# A minibinder against a plant leucine-rich repeat protein

The starting design is a helical minibinder of 69 residues, and the predictions do not settle how it sits on its target. That target is a leucine-rich repeat-containing N-terminal plant-type domain-containing protein from Phaseoleae, possibly just one domain of it.

Target sequence: MVNRNKLSGKIPPELGNLGNLRSMDLSDNQLEGNIPVSFGNLKSLKFLWLQNNKLTGSIPKEVIDLHLPVFNVSGNHIHGADGNIPMKF

Starting design: SFPDAEAYILLMLIGQEAEEAENAEERRAVLEAMLREHLEKGLIDEEDAEDLRRRFEKFLRRYEAELAR

Backbone model:
Amino acid sequence: MVNRNKLSGKIPPELGNLGNLRSMDLSDNQLEGNIPVSFGNLKSLKFLWLQNNKLTGSIPKEVIDLHLPVFNVSGNHIHGADGNIPMKF
Amino acid sequence: SFPDAEAYILLMLIGQEAEEAENAEERRAVLEAMLREHLEKGLIDEEDAEDLRRRFEKFLRRYEAELAR
Repeated sequence: MVNRNKLSGKIPPELGNLGNLRSMDLSDNQLEGNIPVSFGNLKSLKFLWLQNNKLTGSIPKEVIDLHLPVFNVSGNHIHGADGNIPMKF
Repeated sequence: SFPDAEAYILLMLIGQEAEEAENAEERRAVLEAMLREHLEKGLIDEEDAEDLRRRFEKFLRRYEAELAR
């Protein structure tokens, strides 16, 4: 396979340790698994772009509780928190 | 190439520095300076740098579009 420019595997939970992070763009890759619960630690986060990956599971309550102004999970296999999370705020 | 996790961490750190810049030109200057620094230290190779540059340009376009709203 020659798709070296796309990220695969699971999102590293260590990204939740970047406490001053305001923007995270992981869109348009081949990421799989669930959104890490540790993203709830990103208290400064405003923009989270996760669209067009292979993510699964549901959005952690800790992430929902951030009330992100921009949050896009479209184009995955994610069940929203209780199935009602919009594709974008 | 270096591991996906470390690539994402570096990209996010570059993003933090770029978000403090005043304009689009300065944001791109932050990217190039940090890539050059890592290349000179042997932490990444040219293939890594090109991959990071491509990912960061995509991030910047989206980020700057949100700022314009």

However plausible they look, the structures and binding effects described here are predictions, not measurements. Each mutant makes one swap in the best design so far and is compared with it.

## Helices 1 and 3 of the binder

Binder Q16, in helix 1, has no assignable contacts while the pose is uncertain. If Q16E were made, would you expect a stronger or weaker binder?

Weaker, by prediction, so Q16 stays. The swap turns a neutral amide into a negative charge, but the mutant also lacks a reliable pose, so no contact explains the loss.

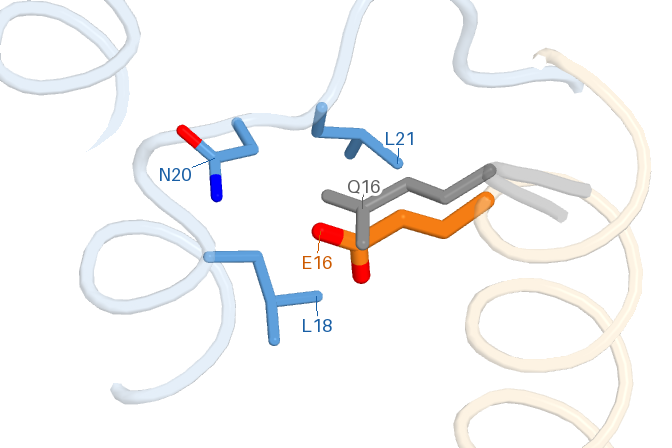
Q16E beside target L18, N20 and L21, with the old side chain gray, the new one orange and target residues blue. Each close-up shows one of several predicted models, with close polar atoms joined by dashes; some don't hold up in repeat predictions, and the text doesn't count them.

Binder E19 lies a turn further along, its partners equally uncertain. Can you tell me if E19Q compromises predicted binding?

No, it is about the same. Removing this charge leaves the pose unresolved, and the starting design stays.

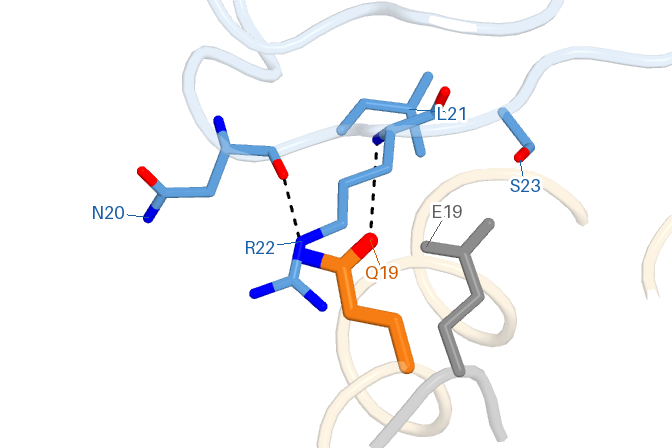
E19Q with target N20, L21, R22 and S23.

Binder E66, in helix 3, cannot be placed against the target either. Is the E66L mutant predicted to bind less or more avidly than the best design so far?

Less avidly, so E66 stays. Without a dependable pose, the cost of trading an acid for a hydrophobic side chain goes unexplained.

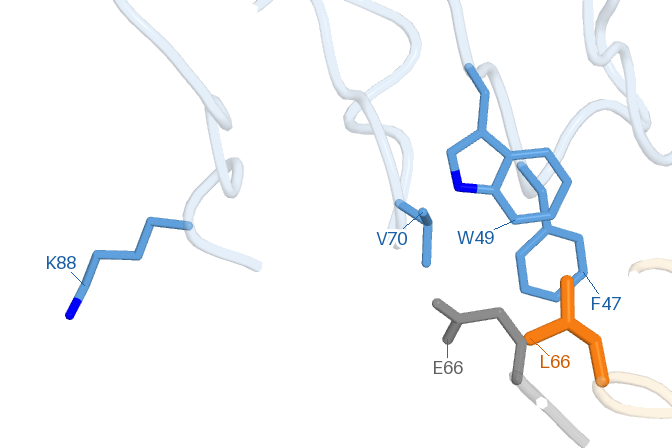
E66L with target F47, W49, V70 and K88.

Binder F59, also in helix 3, likewise has no defined partners. If F59W were made, would you expect a stronger or weaker binder?

Far stronger, the prediction says, and the swap is carried forward. The binder now takes a clear pose, in which W59 hydrogen bonds to target S23 and rests against target D25. Tryptophan's broad ring and NH donor probably help fix helix 3 on this strand.

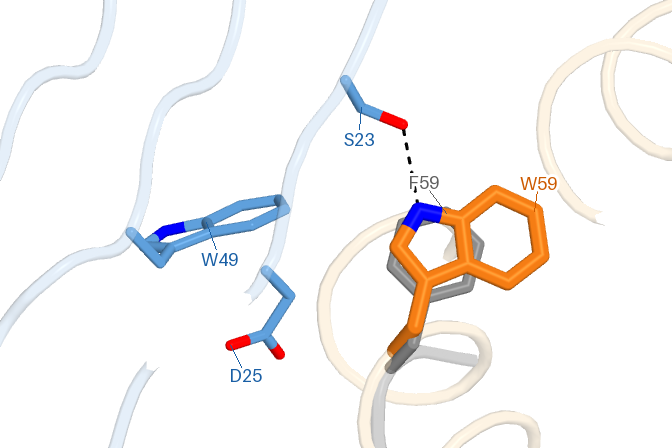
F59W with target S23, D25 and W49.

The swap W59Y replaces that tryptophan, which contacts target S23 and D25, with another polar aromatic. Does it compromise predicted binding?

Yes, severely, so W59 stays. The pose becomes uncertain again. Since both phenylalanine and tyrosine fall short, the site seems to need tryptophan's size or the exact placement of its donor.

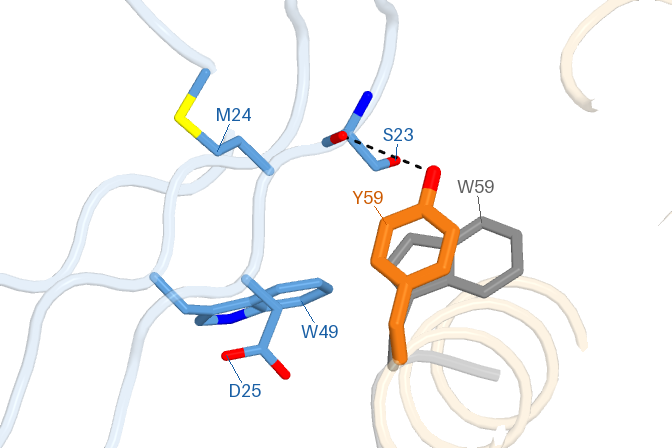
W59Y with target S23, M24, D25 and W49.

## The two ends of helix 1 and the target's N-terminal loop

With W59 in place, binder E19 lies against target R22, forms a salt bridge with it, and hydrogen bonds to both R22 and S23. Would you expect the E19M mutant to bind less or more avidly?

About equally avidly in the prediction, and E19 stays. M19 nestles against target R22, S23 and F47, perhaps making up in packing for the lost polar bonds. Elsewhere, binder S1 and F2 take over from binder D4 at target L7 and S8.

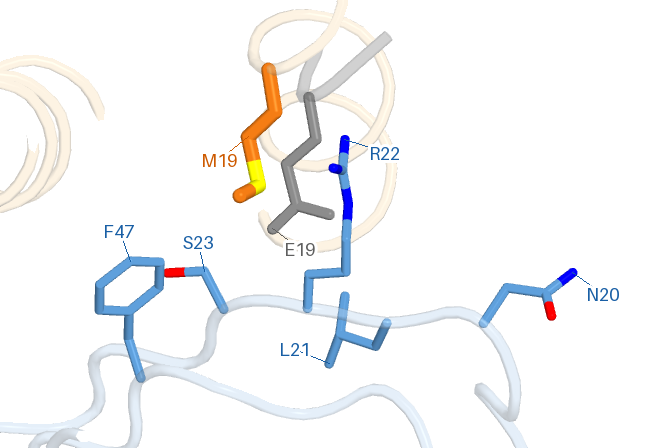
E19M with target R22, S23 and F47.

Binder F2, in the loop before helix 1, makes no lasting target contact in the best design so far. If F2I were made, would you predict a stronger or weaker binder?

Stronger, as computed, and the swap joins F59W. I2 makes no lasting contact either, while binder E47 loses its salt bridge to target R4 and binder K58 stops packing against target D28. These contacts do not explain the gain.

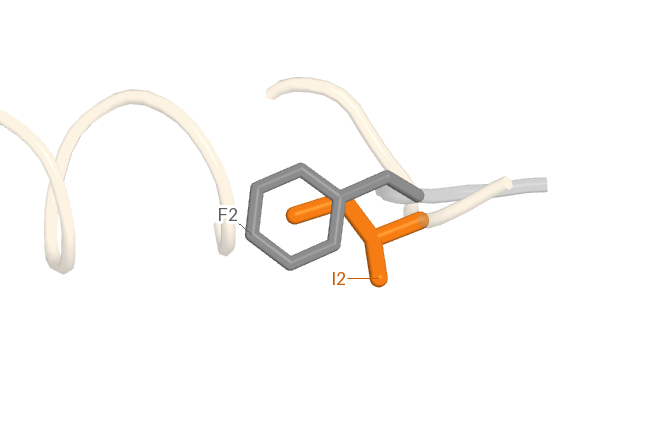
F2I, with no target residue close enough to be drawn.

Binder R55, in helix 3, hydrogen bonds to target N29 and the backbone of target N5, and leans on target L7. Can you tell me if R55T compromises predicted binding?

Yes, greatly, so R55 stays. T55 keeps no steady hold on the target, and binder D4 also loses its packing against L7. Threonine is probably too short to reach the loops that arginine links, and it is less suited to a helix.

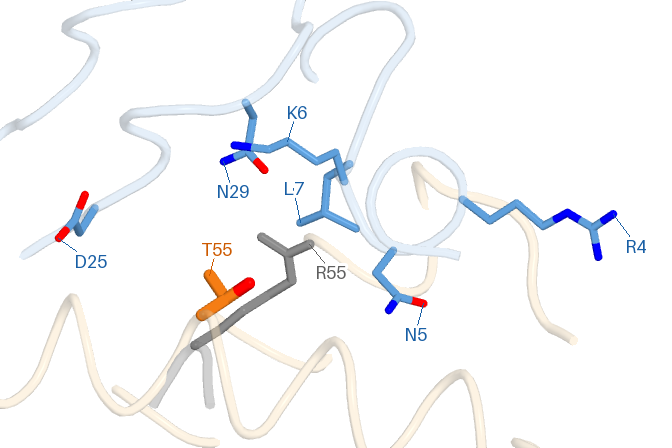
R55T with target N5, L7 and N29 among the surrounding residues.

Back in helix 1, binder E19 still rests on target R22 and hydrogen bonds to the backbone of target R22 and S23. Is the E19Y mutant expected to bind less or more avidly?

Far less avidly, by prediction, and E19 stays. The mutant has no reliable pose. Glutamine and methionine are tolerated in earlier backgrounds, so the likely problem is tyrosine's rigid bulk more than the missing charge.

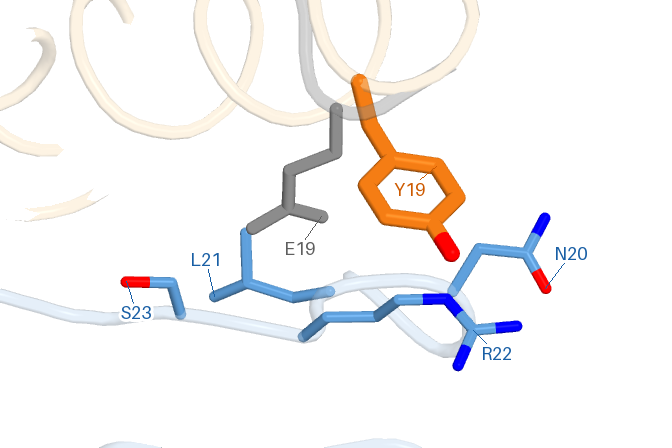
E19Y with target N20, L21, R22 and S23.

## The middle of helix 1 and the target's leucines

Binder M12 sits among target L15, L18 and M24. If M12F were made, would you expect a stronger or weaker binder?

Far weaker in the prediction, so M12 stays. F12 keeps target L15 and M24, loses L18 and adds L21, D25 and L26. Binder A5 and Y8 gain contacts with target P12 and L26, respectively, but binder D4 lets go of target L7 and S8, and binder Y63 leaves target S23. The stiff ring appears to shift the interface where flexible methionine can adapt to it.

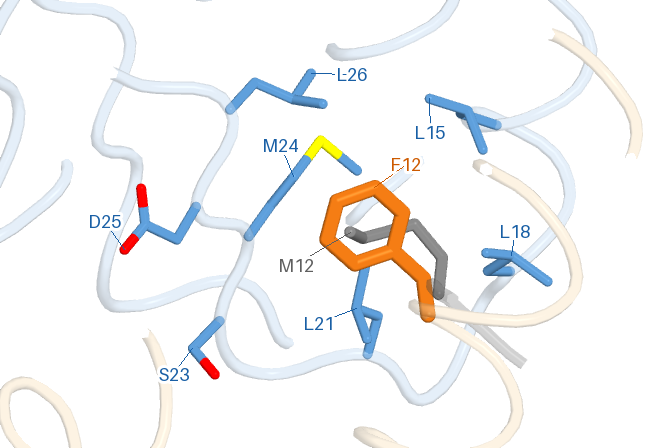
M12F with target L15, L18, L21, M24, D25 and L26.

A turn along, binder G15 has no side chain and no consistent target contact. Does G15V compromise predicted binding?

It doesn't; predicted binding becomes far stronger, and the swap is carried forward with F2I/F59W. V15 packs against target L21. It probably fills a hydrophobic gap, and replacing glycine may also steady the helix.

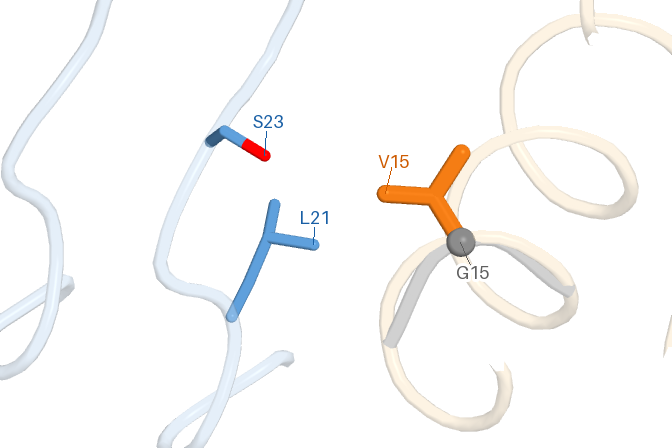
G15V with target L21 and S23.

Binder L13 lies against target L18. Would you expect the L13K mutant to bind less or more avidly than the best design so far?

About equally avidly, as modelled, and L13 stays. K13 only grazes L18, which suggests that this contact is peripheral and adds little.

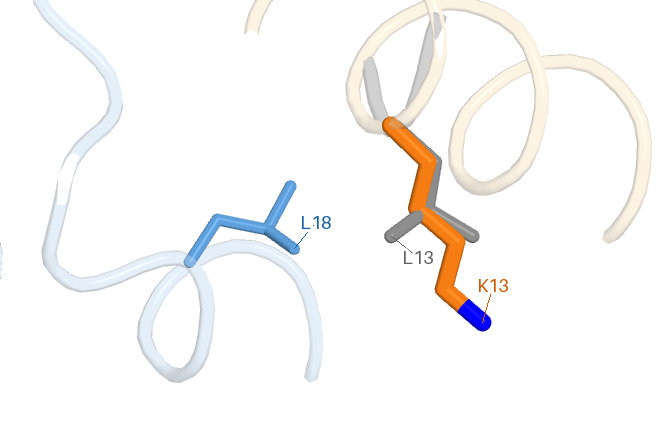
L13K with target L18.

## Around the target's N-terminal loop

Binder D51, in helix 3, just brushes target R4 and N5. If D51N were made, would you predict a stronger or weaker binder?

Neither; predicted binding is comparable, and D51 stays. N51 keeps only a faint contact with N5, so the charge here seems to matter little.

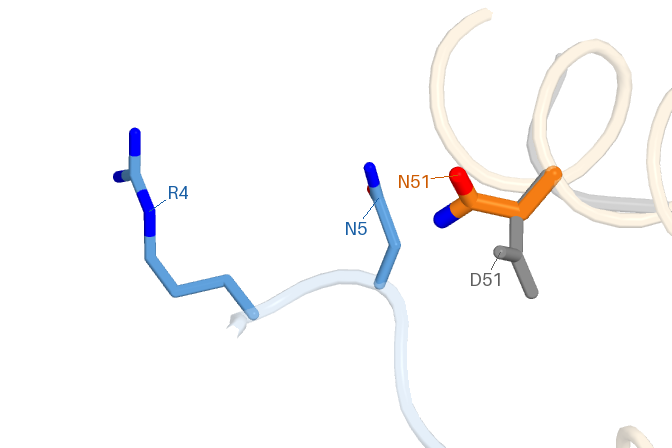
D51N with target R4 and N5.

Binder Y8, in helix 1, fits against target L7, P12 and L31 and hydrogen bonds to the backbone of target S8. Can you tell me if Y8R compromises predicted binding?

Yes, by a wide margin, so Y8 stays. R8 instead touches target L26 and hydrogen bonds to target N29. Binder D4 loses its hydrogen bonds to target S8, and binder R55 its bond to target N5. A charged, flexible chain is probably a poor substitute for a ring on this largely hydrophobic patch.

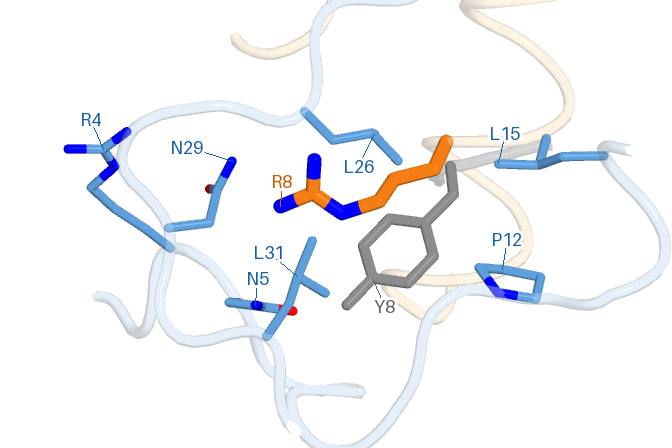
Y8R with target P12, L26, N29 and L31 among the surrounding residues.

## Beside target R22

Binder E20, in helix 1, forms a salt bridge with target R22. Is the E20Q mutant predicted to bind less or more avidly?

About equally avidly, and E20 stays. Q20 has no persistent target contact, so the bridge seems dispensable, perhaps because water competes for both charges.

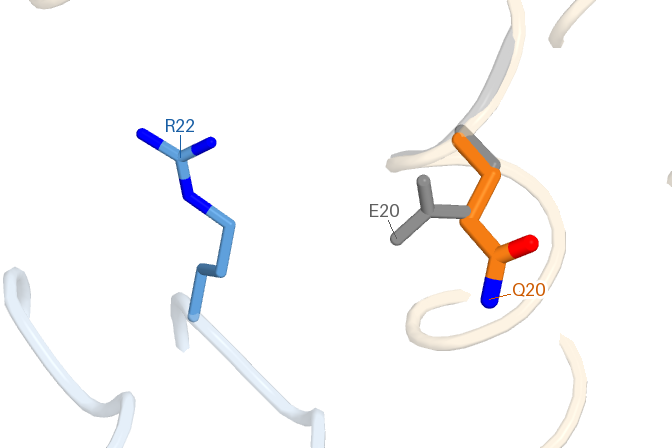
E20Q with target R22.

The swap E20D shortens the binder acid that pairs with target R22. If it were made, would you expect a stronger or weaker binder?

Neither; the prediction is much as before, and E20 stays. D20 retains the salt bridge. Taken with E20Q, this suggests that neither charge nor exact length is critical here.

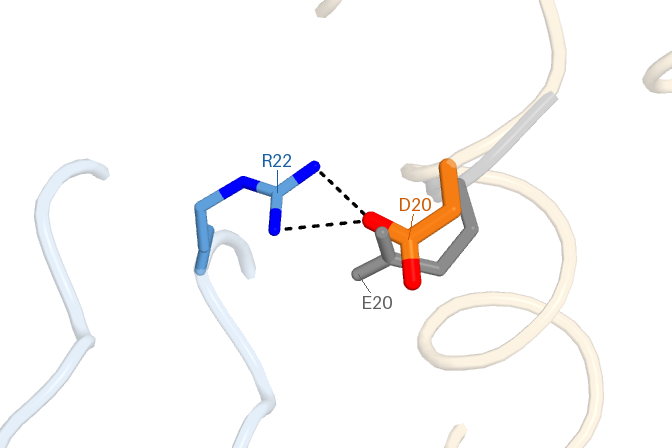
E20D with target R22.

## The whole interface

The best design overall is F2I/G15V/F59W, which has a confidently modelled interface and is predicted to bind far more strongly than the start.

Its sequence: SIPDAEAYILLMLIVQEAEEAENAEERRAVLEAMLREHLEKGLIDEEDAEDLRRRFEKWLRRYEAELAR

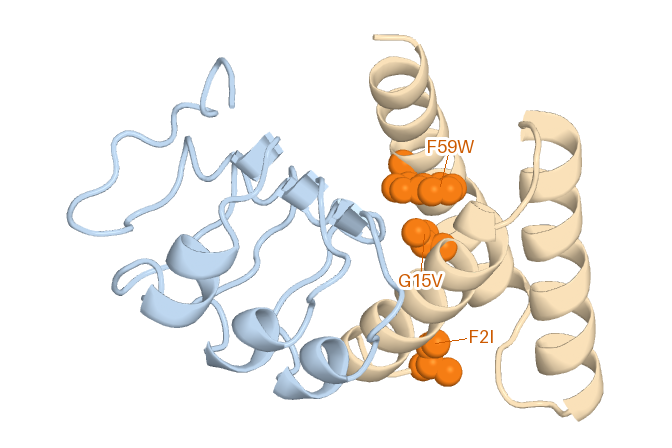
The whole complex, with the target pale blue, the binder pale orange and the side chains that differ from the start as orange spheres.

The predictions favor a binder that lays two helices across this target. On helix 1, they favor tyrosine at 8 against target L7, P12 and L31, flexible methionine at 12 among target L15, L18 and M24, and compact, hydrophobic valine at 15 against target L21. Polar residues flank this core. Binder D4 bonds to target S8, and binder Q16 bonds to the backbone of target N20 and L21, which may be why an amide is preferred to an acid there.

On helix 3, they favor arginine's reach at 55 and tryptophan at 59, over target S23 and D25. Binder R54, K58, R62 and Y63 add contacts, though no mutant tests them. Glutamate is preferred to leucine at 66, beside target F47 and W49. In the opening loop, isoleucine is preferred to phenylalanine at 2, for no reason the contacts reveal.

Binder positions 13, 20 and 51 tolerate the swaps tried, and 19 accepts flexible glutamate, glutamine or methionine. The predictions argue most strongly against arginine at 8, phenylalanine at 12, glycine at 15, tyrosine at 19, threonine at 55 and a smaller aromatic ring at 59.